# Side-chain requirements of a nanobody directed at a Microvirga DUF6894 protein

The target is a DUF6894 domain-containing protein from Microvirga, and the sequence studied may represent one domain of it. Its site combines a helical surface, bearing both charged and hydrophobic side chains, with neighbouring strands and loops.

Target sequence: MARYYFDIHDGAQSVRDDDGAEFDSLDAAVQAATRSAAEIGTIRLGRGDTRDVVIEVRDERSQRVCTVKASMDREREEYYRLSVVG

Starting nanobody sequence: AVQLQASGGGFVQPGGSLRLSCAASGFTFSLYAMGWFRQAPGKEREFVSSISFDGSITNYADSVKGRFTISRDNSKNTVYLQMNSLRAEDTATYYCAKLLSFLDPSVVAYWGQGTQVTVSS

Folding the sequences together gives this model.
Amino acid sequence: MARYYFDIHDGAQSVRDDDGAEFDSLDAAVQAATRSAAEIGTIRLGRGDTRDVVIEVRDERSQRVCTVKASMDREREEYYRLSVVG
Amino acid sequence: AVQLQASGGGFVQPGGSLRLSCAASGFTFSLYAMGWFRQAPGKEREFVSSISFDGSITNYADSVKGRFTISRDNSKNTVYLQMNSLRAEDTATYYCAKLLSFLDPSVVAYWGQGTQVTVSS
Repeated sequence: MARYYFDIHDGAQSVRDDDGAEFDSLDAAVQAATRSAAEIGTIRLGRGDTRDVVIEVRDERSQRVCTVKASMDREREEYYRLSVVG
Repeated sequence: AVQLQASGGGFVQPGGSLRLSCAASGFTFSLYAMGWFRQAPGKEREFVSSISFDGSITNYADSVKGRFTISRDNSKNTVYLQMNSLRAEDTATYYCAKLLSFLDPSVVAYWGQGTQVTVSS
């Protein structure tokens, strides 16, 4: 068991995690950070917010050991009339 | 430091209602999923409900679906649990929790203090 800390940067604000959570391994902490970033990003994308969500994973020595980035992109369909007129 | 102060528990008859509140401080509340868990004497703590950081998506344990409603007010840093149609099996200590993910409540970042709910026939 080790404690890891998740700093969140969502394009509007940066928030340091002073509490962290305990995990069995770094891999488990990285998976949790990945799920968190994806959930935030997915909900925001549904509202048209495409800002990146970045979570930095720090260990007990305050060393960054992983960075997880969820990037979202939304493009509108091209005009269907363009295929008719050219 | 994170603080989660749960309140609103009490004694209620079967079929009754209670509303739990959990006031949060010490972190950026609007960036985190929140959850409610409960633990009856001699049993393991079990998931009750969770809510996404902006309140747009909720999850419920099957045993409480249709009876309990989770909500949040990010302007007041508070998460709520409206409990209706209470049954004796709902008797437990209820805990609010700061979650990393509303879909995977197995990873709890911080546990709040509990509030006792007793449903007596």

All structures and outcomes here are computed rather than measured, the effect of each substitution being inferred from a modelled interface. Numbering is sequential along each chain and follows no antibody scheme.

In the starting model, the binder's CDR1 lies against target Ile8, Gln13 and Val15, while CDR2 meets the helical residues Ile40, Ile43 and Arg47. CDR3 spans target Arg35, Ser36 and Glu39, also helical, and the strand residues Phe6 and Phe23. Each variant is built from and compared with the reference, meaning the best design so far, initially the starting nanobody.

## 1. D54Q

For D54Q, the prediction is greatly weakened binding relative to the reference. Binder Asp54, in CDR2, rests against target Arg47 and forms a salt bridge with it, whereas the variant cannot be placed reliably on the target. Glutamine can hydrogen-bond but is longer and uncharged, so loss of the ion pair is a likely cause.

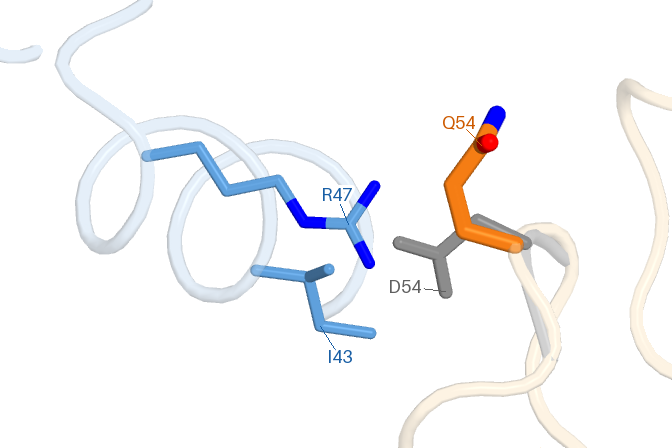
D54Q overlaid on the reference pose near target Ile43 and Arg47, with the old side chain gray, the new one orange and target residues blue. Each close-up shows one of several predicted models, with close polar atoms joined by dashes; the text follows the consensus of the predictions, so the two can differ.

## 2. F53Y and V107K

The variant carrying F53Y and V107K is a weaker predicted binder than the reference. Binder Phe53 in CDR2 originally covers target Ile40 and Ile43, and Val107 in CDR3 touches target Phe23; the new contacts are uncertain. Both substitutions bring polar groups to hydrophobic surfaces, and either could be responsible.

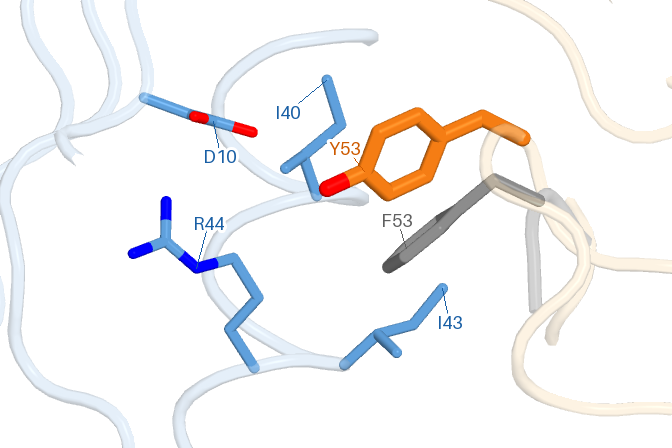
F53Y beside target Asp10, Ile40, Ile43 and Arg44.

## 3. L103Y and D104K

What L103Y and D104K produce together is much weaker predicted binding. In the reference, these CDR3 residues lie against target Glu39 and Arg35, respectively, but the variant yields no dependable arrangement. Lysine may be repelled by Arg35, although a penalty from the bulkier tyrosine cannot be excluded.

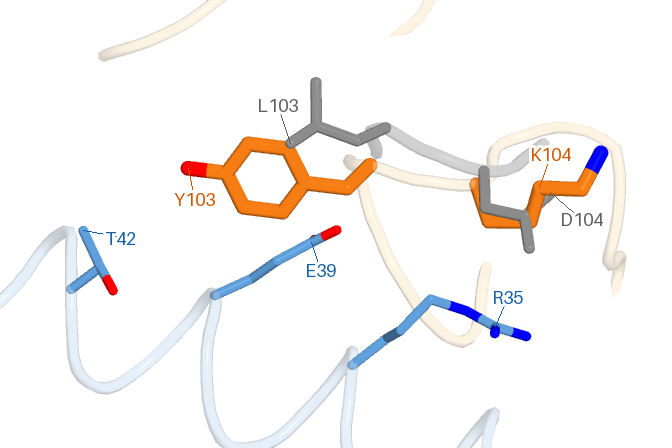
L103Y and D104K overlaid on the reference pose, with target Arg35, Glu39 and Thr42.

## 4. F53E

F53E pushes predicted binding downward. It removes the binder's aromatic ring from target Ile40 and Ile43, and the geometry of the complex becomes uncertain. Burying a carboxylate against two isoleucines is probably costly, a reading also compatible with the decline of the variant containing the more mildly polar Tyr53.

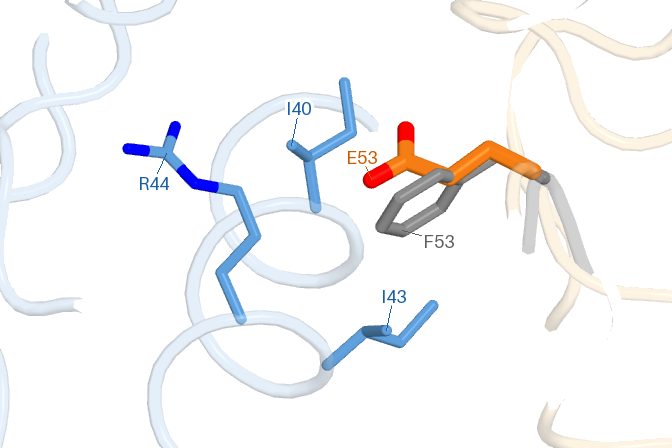
F53E beside target Ile40, Ile43 and Arg44.

## 5. F102K and L103R

With F102K and L103R, the nanobody is expected to bind far more loosely. Both original CDR3 residues contact target Glu39, and Phe102 also makes a backbone hydrogen bond to it. Two cations might seem suited to a glutamate, yet no convincing complex emerges. Loop shape may matter more here than net charge, though the two effects are not separated.

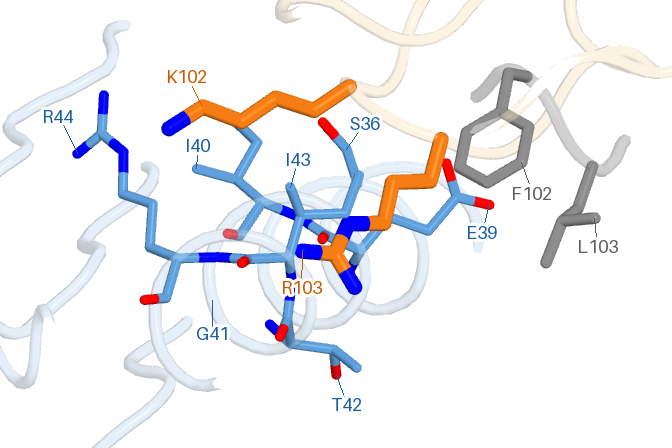
F102K and L103R superimposed on the reference pose, with target residues including Ser36, Glu39, Ile40 and Ile43.

## 6. S101F

For S101F, computed binding is weakened relative to the reference. Binder Ser101 in CDR3 hydrogen-bonds to target Glu39, while the position of its replacement is unresolved. Phenylalanine lacks the hydroxyl and needs much more room, so it plausibly both loses the bond and crowds the helix.

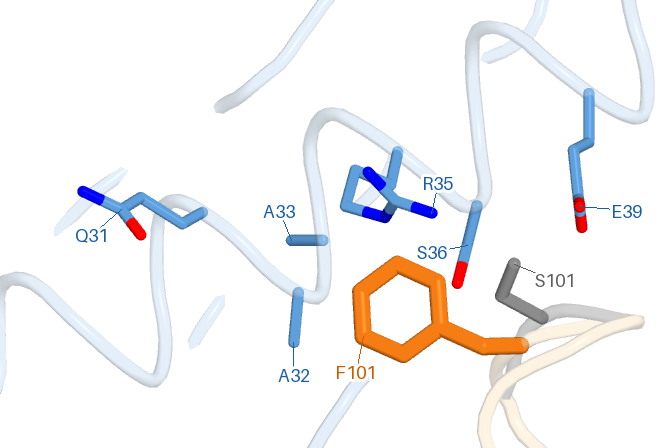
S101F among target residues including Ala32, Arg35, Ser36 and Glu39.

## 7. L100I

As a variant of the reference, L100I is predicted to be about equally effective. In CDR3, Ile100 retains leucine's contact with target Phe6 and its backbone hydrogen bond to Ser36. It also reaches target Ala21 and Ala32, while binder Leu103 loses contact with Glu39. These changes may offset one another, and the reference keeps Leu100.

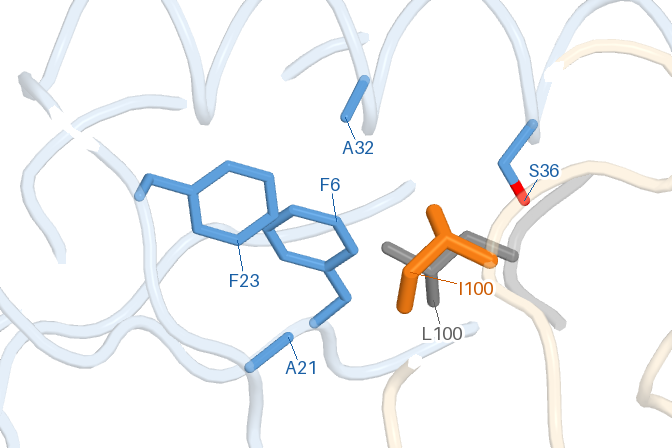
L100I with target Phe6, Ala21, Phe23, Ala32 and Ser36.

## 8. L103S

What L103S produces is tighter predicted binding. Binder Leu103 merely rests against target Glu39, whereas Ser103 hydrogen-bonds to it. A small hydroxyl-bearing residue is probably a better neighbour for the carboxylate than a hydrocarbon, which displaces water without replacing its hydrogen bonds. L103S is carried forward into the reference.

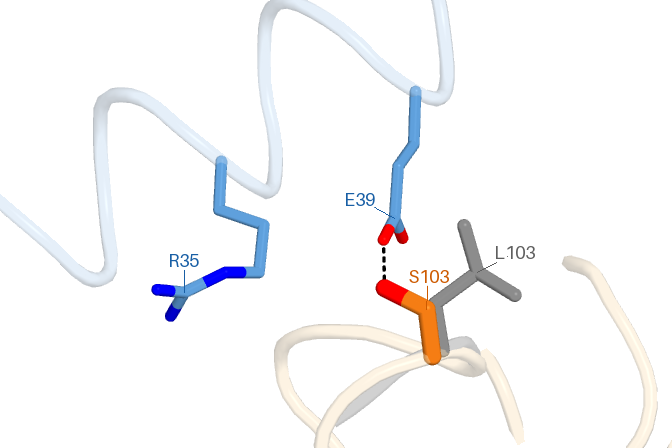
L103S beside target Arg35 and Glu39.

## 9. L100Q

L100Q pushes modelled binding sharply downward. In the current reference, binder Leu100 sits against both target Phe6 and Phe23 and keeps its backbone bond to Ser36; with glutamine, no binding mode is well supported. Since isoleucine is tolerated, the likely difficulty is a polar amide in this aromatic patch.

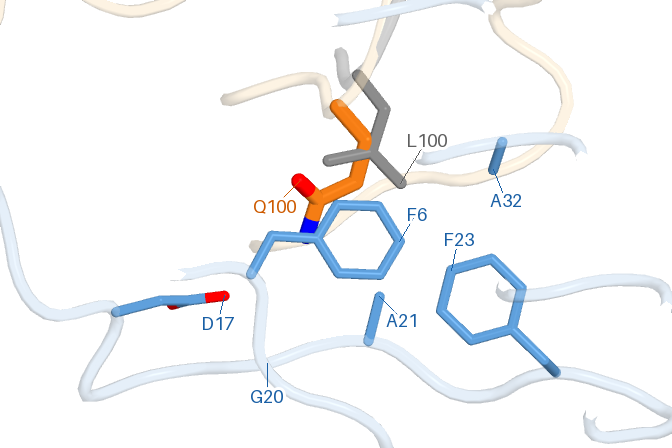
L100Q among target residues including Phe6, Ala21, Phe23 and Ala32.

## 10. D54T and I57V

With D54T and I57V in CDR2, the nanobody is predicted to hold the target much more loosely. Threonine cannot reproduce the salt bridge from Asp54 to target Arg47, and valine shortens the side chain that meets target Ile43. The variant's own contacts are indeterminate. The result agrees with D54Q, although reduced packing may contribute.

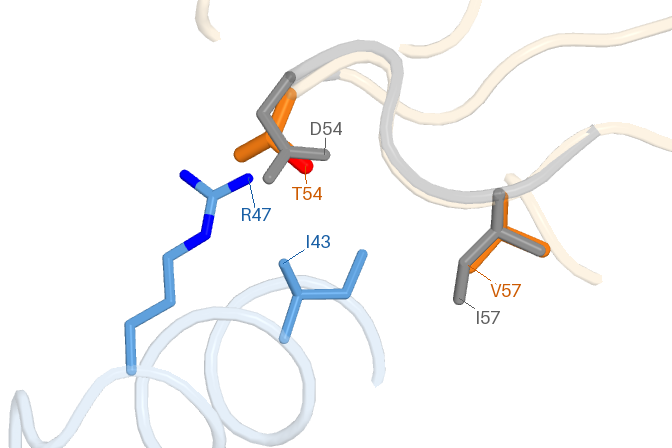
D54T and I57V overlaid on the reference pose, with target Ile43 and Arg47.

## 11. I57F and V107L

For I57F with V107L, the prediction is greatly improved binding relative to the reference. Binder Phe57 meets target Ile43 as isoleucine does, while position 107 exchanges its contact with target Phe23 for one with the helical Ala32. Larger hydrophobic side chains may fill the interface more completely, but neither can be credited alone. Both join Ser103 in the reference.

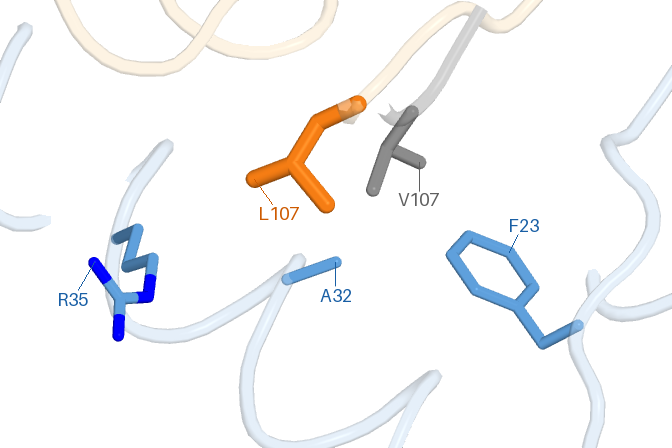
V107L with target Phe23, Ala32 and Arg35.

## 12. D54M and D104S

The variant combining D54M and D104S is a far weaker predicted binder. In the current reference, binder Asp54 and Asp104 form salt bridges with target Arg47 and Arg35, respectively. Neither neutral replacement can do so, and the model finds no trustworthy orientation. Lost charge pairing is a reasonable explanation, with the share due to position 104 unknown.

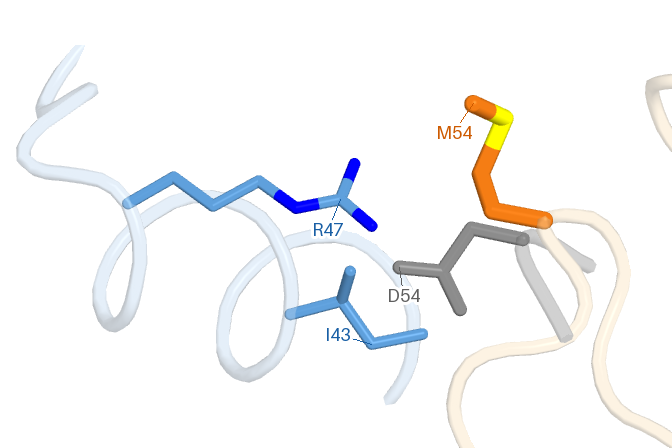
D54M beside target Ile43 and Arg47.

## 13. L100E

What L100E produces is much weaker computed binding. The packing of binder Leu100 against target Phe6 and Phe23 gives way to an ill-defined complex. As with glutamine, the inferred cost is stripping water from a polar group, here a charged one, beside nonpolar rings.

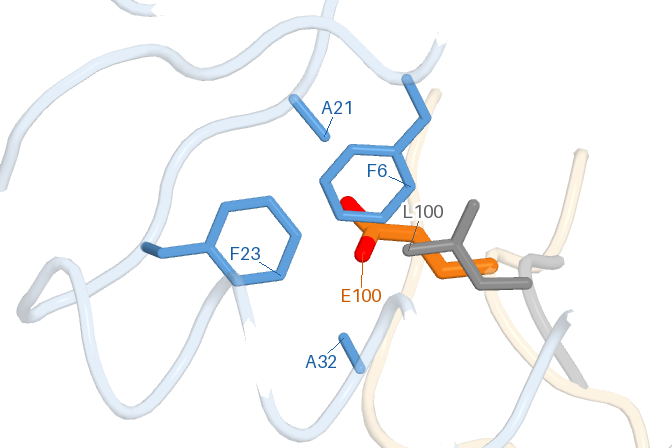
L100E superimposed on the reference pose, with target Phe6, Ala21, Phe23 and Ala32.

## 14. A33N and L100H

Together, A33N and L100H push predicted binding steeply downward. Binder Ala33 in CDR1 has no persistent target contact, whereas Leu100 occupies the aromatic patch; neither replacement can be located with confidence. A poorly suited histidine would fit the other polar substitutions at position 100, but asparagine could also disturb the binder's loops.

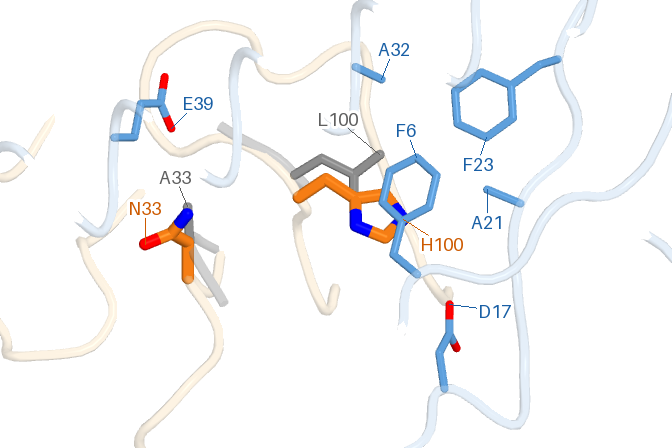
A33N and L100H with target residues including Phe6, Phe23, Ala32 and Glu39.

## 15. A33E and L107V

With A33E and L107V, the nanobody is expected to bind far more loosely. The pair shortens the binder side chain touching target Ala32 and adds charge at a position with no regular partner, leaving the docking uncertain. Earlier references adopt a defined pose with Val107, which casts some suspicion on Glu33, but losing leucine may also be costly.

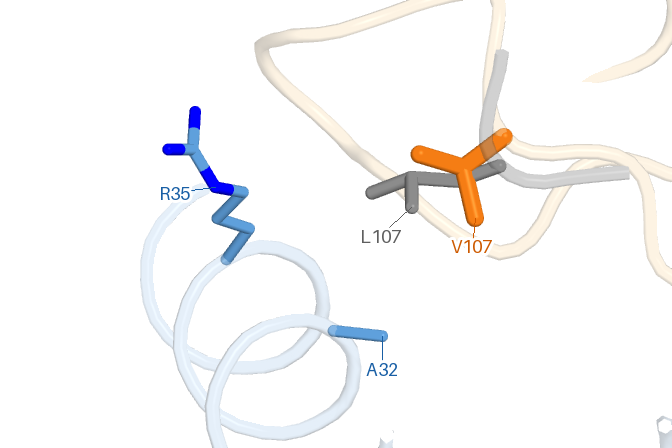
L107V overlaid on the reference pose, with target Ala32 and Arg35.

## 16. S52W and F102M

For S52W with F102M, predicted binding is greatly weakened relative to the reference. Binder Ser52 in CDR2 only grazes target Ile43, while Phe102 contacts Ile43 and Glu39 and makes a backbone bond to the latter. No reliable structure shows the replacements' contacts. Tryptophan may crowd this region, or flexible methionine may substitute poorly for the ring.

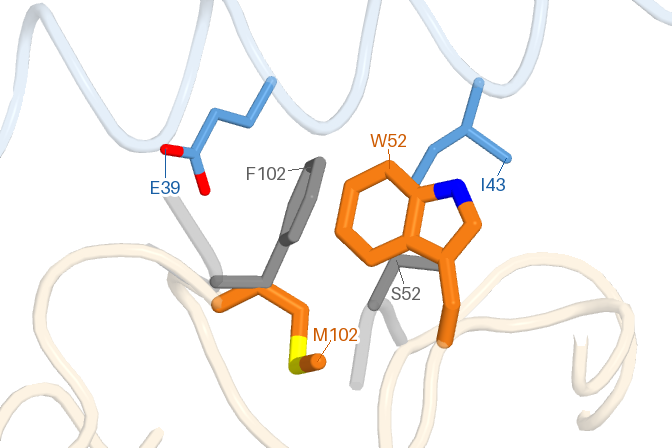
S52W and F102M beside target Glu39 and Ile43.

## The best design and the preferences of the site

The best design is variant 11, which carries I57F, L103S and V107L. Its predicted binding is far better than that of the starting nanobody, and its interface is modelled with moderate confidence.

Final sequence: AVQLQASGGGFVQPGGSLRLSCAASGFTFSLYAMGWFRQAPGKEREFVSSISFDGSFTNYADSVKGRFTISRDNSKNTVYLQMNSLRAEDTATYYCAKLLSFSDPSLVAYWGQGTQVTVSS

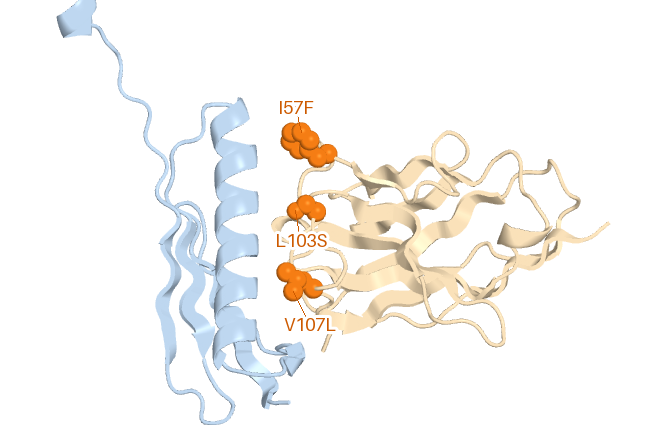
The whole final complex, with the target pale blue, the binder pale orange and the side chains changed by I57F, L103S and V107L as orange spheres.

The predictions favor a binder that matches the target's helical charges with specific partners. Binder Asp54 pairs with Arg47 and Asp104 with Arg35, the evidence being firmer for Asp54 because it is also replaced singly. Target Glu39 is best served by small hydrogen-bonding residues, Ser101 and Ser103, together with backbone bonds from binder positions 102 and 103.

Elsewhere they favor hydrophobic side chains. Binder position 100 suits leucine or isoleucine against target Phe6. Binder Phe53, Phe57 and Phe102 gather around target Ile43, and Leu107 meets Ala32, with Phe57 and Leu107 supported only as a pair. Binder Val2, Thr28, Leu31 and Tyr32 complete the interface against target Asp19, Val15 and Ile8, but their preferences are untested.

The predictions argue against neutralising Asp54, placing polar or charged groups at position 100, and introducing glutamate at 53 or a bulky ring at 101. More tentatively, since the evidence comes from paired substitutions, they disfavor positive charge at positions 102 to 104 and 107, and larger side chains at 33 and 52.